The surface we are looking at is a mostly helical patch on a PadR family transcriptional regulator from Flavobacteriia, where a tyrosine and a phenylalanine lie among charged and polar side chains. A 79-residue minibinder covered it, mainly with its first two helices.

Here is the target: MDLKENEKKELDKLKIGQLVRSMMTIILERDLISEIEIQNLLKKDYSKFNFNVIFPILKKVDKKIPLKDNLLINGNPRYYAKPIENRKTEYLLTNEWKEYNREDFMNWLKRKVSDL

And the starting binder: MLEEEGKELETYFDNLFGQGTDNSAKDIIYVLQKPKFLKVFKEYPELMFKVVEKGKKVFPKYKEEFEKAEKNFLKKLKQ

Co-folded model of the target and the binder:
Amino acid sequence: MDLKENEKKELDKLKIGQLVRSMMTIILERDLISEIEIQNLLKKDYSKFNFNVIFPILKKVDKKIPLKDNLLINGNPRYYAKPIENRKTEYLLTNEWKEYNREDFMNWLKRKVSDL
Amino acid sequence: MLEEEGKELETYFDNLFGQGTDNSAKDIIYVLQKPKFLKVFKEYPELMFKVVEKGKKVFPKYKEEFEKAEKNFLKKLKQ
Repeated sequence: MDLKENEKKELDKLKIGQLVRSMMTIILERDLISEIEIQNLLKKDYSKFNFNVIFPILKKVDKKIPLKDNLLINGNPRYYAKPIENRKTEYLLTNEWKEYNREDFMNWLKRKVSDL
Repeated sequence: MLEEEGKELETYFDNLFGQGTDNSAKDIIYVLQKPKFLKVFKEYPELMFKVVEKGKKVFPKYKEEFEKAEKNFLKKLKQ
């Protein structure tokens, strides 16, 4: 019982960027959300209204261009460099995390990844 | 601008209604209740009422949650 409270306390110590990177890696690599949900995360409007971010949560890696160029939006790196694989597709995760995004991310987790 | 954000929200809701899943219903309900969008819904209350009415029809399992979101909005609209 006290272990769950200690685990929540450990999660609260992570910066939002570290929290999101860790959780999204697990979610995508273990295939814990549906394809519909992944497609939602590729959309700018869904990302804006659910997470209060400017750019899509996920971006597909375009293998036709260098990875470093995949990270850019209008010349600025907006994605973390390490891809995350789900079902033979590589995705990039936005790096646009501020502490004010924490509540939206945690609520999204609660809705989409049951038994959390 | 409130008008443009209202149109973006309408498109967002339409897309989620088209998906028709329990998870899409939860996304709609979450956004309906976000304090950040209260000003948009006060300016365009017809958007709130349309989404709630459609939500109860498309997602009958979530009828009570849609009704709660509407009741909370009506209470805040009087302020």

Both the structures and the verdicts on whether binding rose, fell or held were computed, not measured.

## Variant 1: E8G

We begin with E8G, in the binder's first helix, where the glutamate formed a salt bridge with target K48 and leaned on F49. The predicted call was enhanced binding, so this became the running best. Glycine only grazed target F49, while binder K36 gained packing against target N52. Apparently that salt bridge was dispensable, though the contacts don't establish why losing it helped.

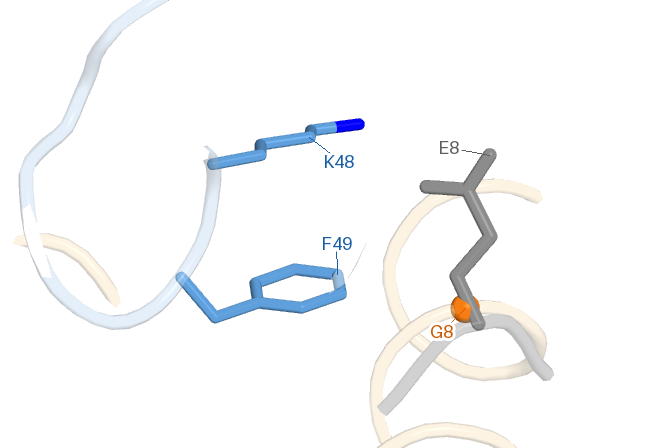
Here is E8G beside target K48 and F49, with the old side chain gray, the new residue orange and target residues blue. These views use one predicted model apiece and draw its polar contacts as dashes; the text goes by what most predictions agree on, which may be fewer bonds.

## Variant 2: E5R+Y30F+K34I

Binder E5 brushed target F49. Y30, on the binder's second helix, hydrogen-bonded to target D104 and lay against N107 and R111. Binder loop residue K34 bonded to the target's F49 backbone and paired with D104. Together, E5R+Y30F+K34I made for a far worse predicted binder. No reliable pose emerged. Removing both the hydroxyl and the lysine's charge probably left target D104 without its partners.

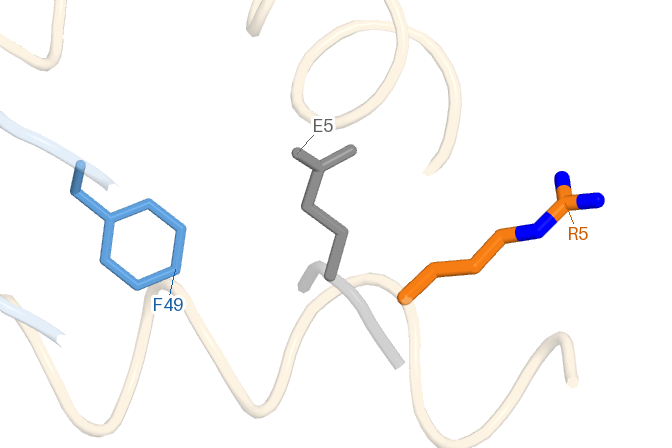
E5R appears near target F49, with the variant laid onto the earlier pose.

## Variant 3: N23S+Y30T+F37L

Alongside Y30, this changed binder N23, which held target K112 through a backbone hydrogen bond, and third-helix F37, which rested on target F49. With N23S+Y30T+F37L, the binder was expected to bind far less avidly. It could not be placed with confidence. Threonine may be too short to replace tyrosine, but its effect wasn't isolated.

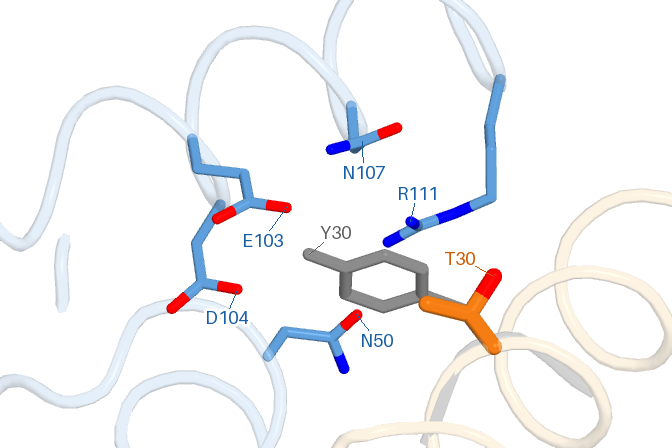
Y30T is overlaid on the earlier pose, near target D104, N107 and R111.

## Variant 4: K26E+Y30Q

Binder K26 and Y30, a helical turn apart, both pressed against target R111. Carrying K26E+Y30Q, the binder was predicted to bind far worse than the running best. Its position was uncertain. You might expect glutamate to suit an arginine, but any attraction seemingly failed to make up for the original packing.

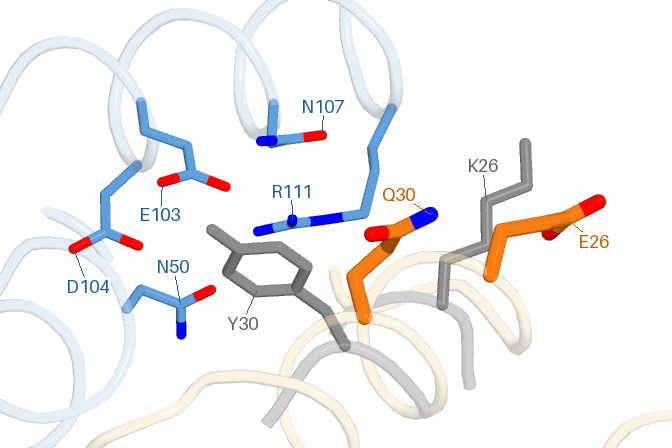
K26E+Y30Q is superimposed on the earlier pose, facing target D104, N107 and R111.

## Variant 5: G8I+Y30H

Here isoleucine replaced the glycine that grazed target F49, and histidine replaced the tyrosine that reached target D104. G8I+Y30H gave, by prediction, a far poorer binder than the running best. There was no trustworthy pose to inspect. Histidine's shorter reach could be responsible, as could the added bulk at binder position 8.

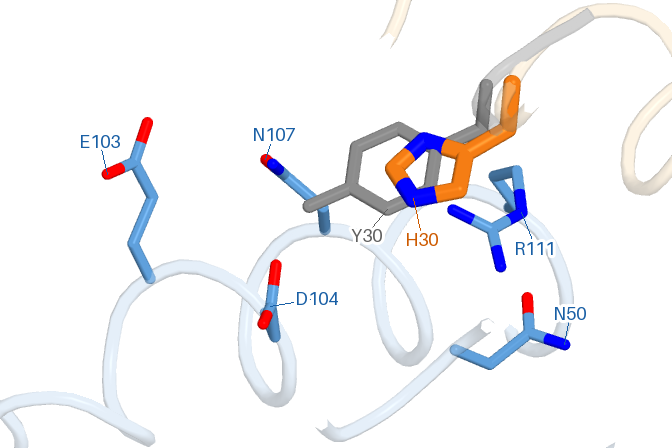
Y30H is shown with target D104, N107 and R111.

## Variant 6: N23D+S24A

In the binder's second helix, N23 contacted target K112, while S24 had no lasting partner on the target. For N23D+S24A, the computed call was stronger binding, and both changes joined E8G in the running best. Aspartate kept the packing and backbone bond with target K112 and also touched E37, despite their like charges. Perhaps the nearby lysine offset that repulsion, or alanine steadied the helix; we can't separate the two changes.

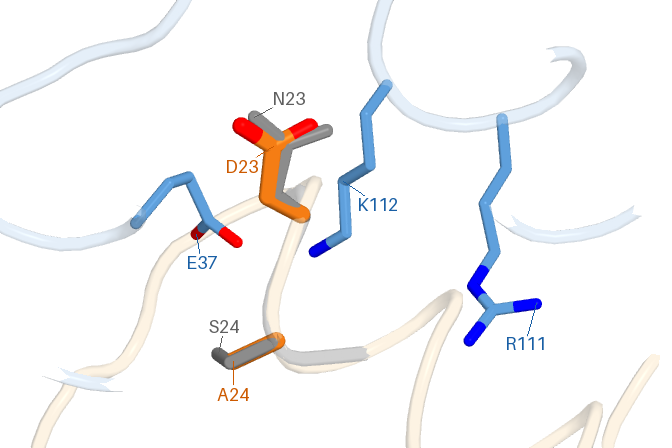
N23D+S24A appears with target E37, R111 and K112.

## Variant 7: K54E

Now to the binder's fourth helix, where K54 made no consistent contact with the target. K54E made for a worse binder in the prediction and was dropped. Glutamate found no steady partner either, so the contacts don't explain the loss.

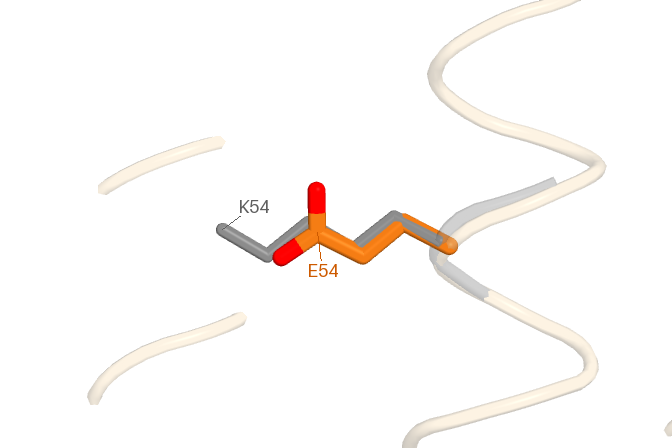
K54E is shown with no target residue close enough to draw.

## Variant 8: M1S+K36N+F37I

The binder's M1 had no regular target contact. In its third helix, K36 hydrogen-bonded to target N52, and F37 met target F49. With M1S+K36N+F37I, the binder was expected to bind more avidly, and all three were carried forward. N36 only skimmed target N52, while I37 still rested on target F49. Elsewhere, binder E5 gained a salt bridge to target K48, and binder V31 settled against target F49 and N50. Smaller side chains may have allowed a closer fit, though no single change can take the credit.

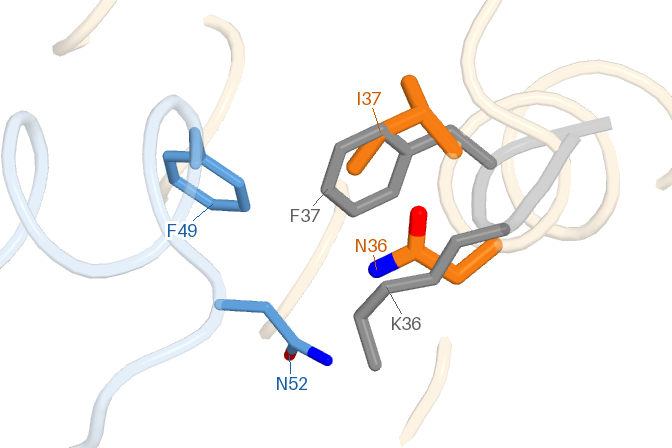
K36N+F37I is seen beside target F49 and N52.

## Variant 9: D14N

D14 sat in the binder's first helix without steadily engaging the target. Carrying D14N, the binder was modelled as binding much like the running best, which stayed in place. Asparagine was equally unengaged, suggesting that this charge mattered little.

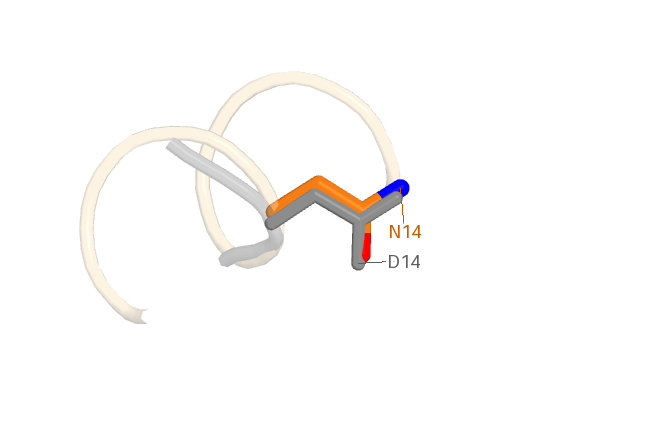
D14N is shown without target residues, none being near enough.

## Variant 10: K26L+Y30W

We return to binder K26 and Y30, both against target R111, with the tyrosine also bonded to D104. K26L+Y30W was predicted to be far poorer at binding than the running best. No convincing pose was found. Hydrophobic bulk alone was apparently insufficient, and tryptophan cannot put a hydrogen-bond donor just where tyrosine does.

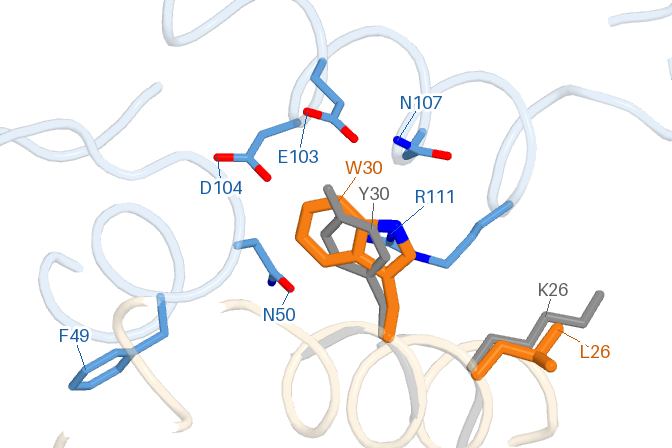
K26L+Y30W is laid onto the earlier pose, near target D104, N107 and R111.

## Variant 11: K26H+D27E

Binder K26 leaned on target R111, and its neighbor D27 hydrogen-bonded to target Y46 and formed salt bridges with R111 and K112. The predicted call on K26H+D27E was sharply reduced binding. The new contacts couldn't be read reliably. Glutamate keeps the charge but adds a carbon, which might upset that network; the histidine could also be responsible.

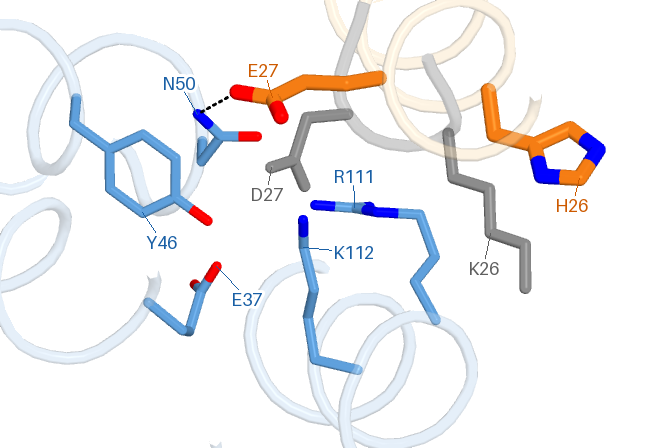
K26H+D27E appears among target E37, Y46, R111 and K112.

## Variant 12: N15H

On the binder's first helix, N15 hydrogen-bonded to K43 in a target loop. N15H made for essentially unchanged predicted binding and wasn't kept. Histidine lay against target K43 and bonded to N40 instead, plausibly an even trade.

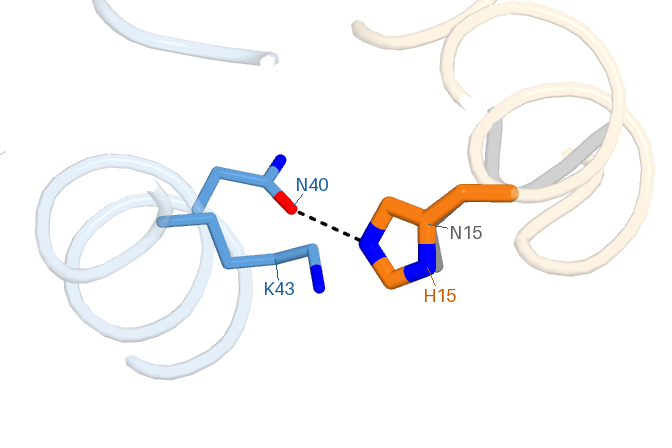
N15H is shown beside target N40 and K43.

## Variant 13: G8Y+Y30S+N36L

Binder G8 lightly touched target D45 and F49, binder N36 skimmed target N52, and binder Y30 spanned target D104, N107 and R111. With G8Y+Y30S+N36L, the binder was expected to bind far less avidly. Its placement was unresolved. Serine probably gave up the ring's packing, although either larger replacement could have added crowding.

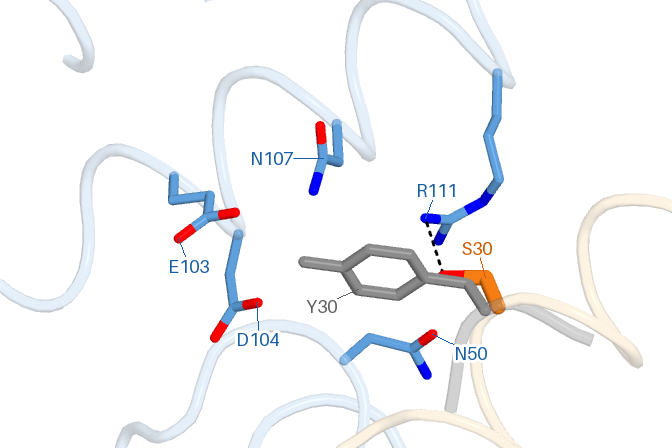
Y30S is seen with target D104, N107 and R111.

## Variant 14: L9I+D23Y+K26E

The binder's L9, D23 and K26 rested on the target's F49, K112 and R111, respectively. Carrying L9I+D23Y+K26E, the binder was computed to bind far worse than the running best. Without a dependable pose, we can only suspect that disturbing three packing sites was too much.

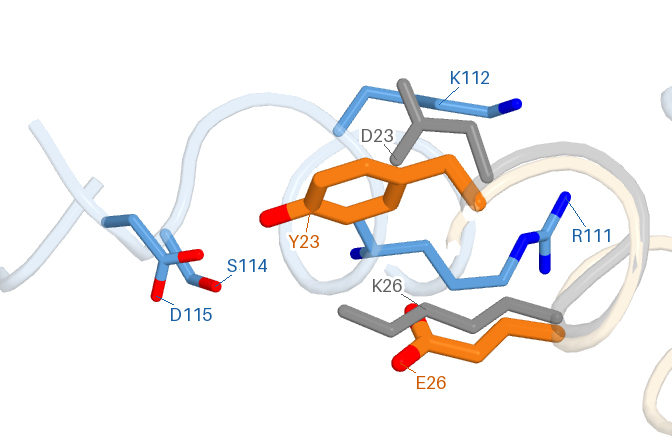
D23Y+K26E is overlaid on the earlier pose, near target R111 and K112.

## Variant 15: E5Q+D23T+N36Q

Binder E5 paired with target K48, while binder D23 and N36 touched target K112 and N52, respectively. E5Q+D23T+N36Q was predicted to be on par with the running best, which stood. Q5 only brushed target K48 and F49, Q36 still skimmed target N52, and binder N15 lost its bond to target K43. Threonine preserved the hold on target K112 without putting a negative charge near E37, which may have balanced the losses.

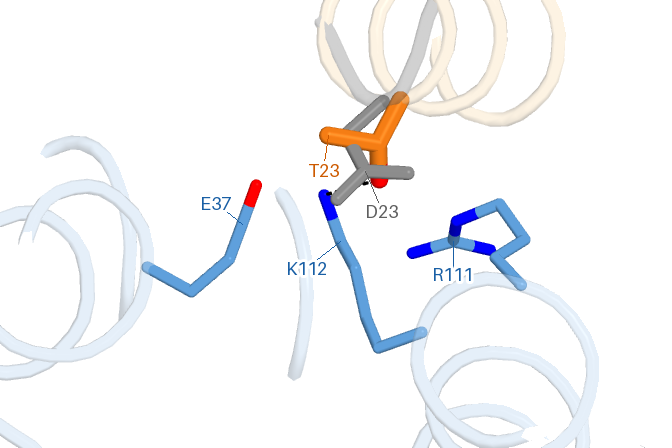
D23T appears with target E37, R111 and K112.

## Variant 16: N15E+D23E

Glutamate replaced both binder N15, the partner of target K43, and binder D23, the partner of target K112. For N15E+D23E, the predicted call was much weaker binding, and neither was kept. No pose was secure. A longer acid at position 23 might have approached target E37 too closely, but N15E could have contributed.

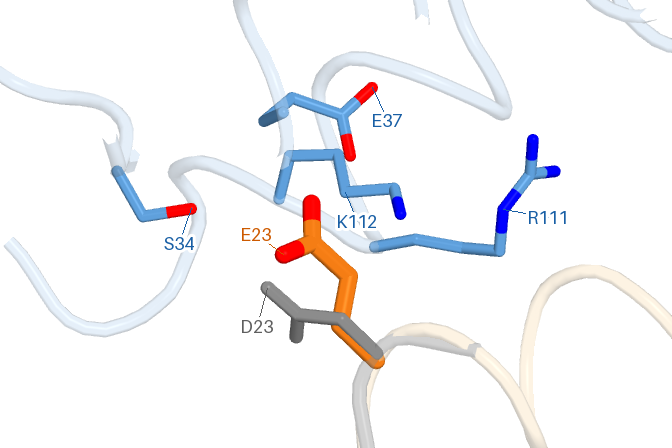
D23E is superimposed on the earlier pose, beside target E37, R111 and K112.

## What the predictions favor

The overall best was variant 8, carrying M1S+E8G+N23D+S24A+K36N+F37I. It had a confidently modelled interface and was predicted to bind far better than the starting design.

Its sequence was: SLEEEGKGLETYFDNLFGQGTDDAAKDIIYVLQKPNILKVFKEYPELMFKVVEKGKKVFPKYKEEFEKAEKNFLKKLKQ

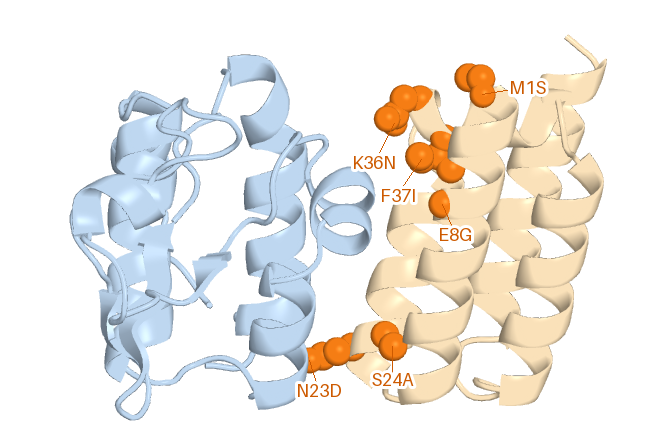
The whole final complex shows the target in pale blue, the binder in pale orange and the changed side chains as orange spheres.

So what does this target want? The predictions favor hydrophobic cover for target Y46 and F49, supplied by binder L9, Y12, L16, V31 and I37. Around that, binder E5, N15 and Q19 offer polar partners to target K48, K43 and N40.

They also favor keeping the binder's short acid at 27 for target Y46, R111 and K112, its tyrosine at 30 and lysine at 34 for target D104, and its lysine at 26 against target R111. Every variant that altered this group fared far worse, though always with several changes at once.

At binder position 23, a compact asparagine, aspartate or threonine kept the backbone bond with target K112, whereas serine, tyrosine and glutamate appeared only in much poorer combinations. Glycine was preferred to glutamate at binder position 8, even at the cost of a salt bridge. Above all, the predictions favor exploring the edges and avoiding changes to the side chains that meet target D104 and R111.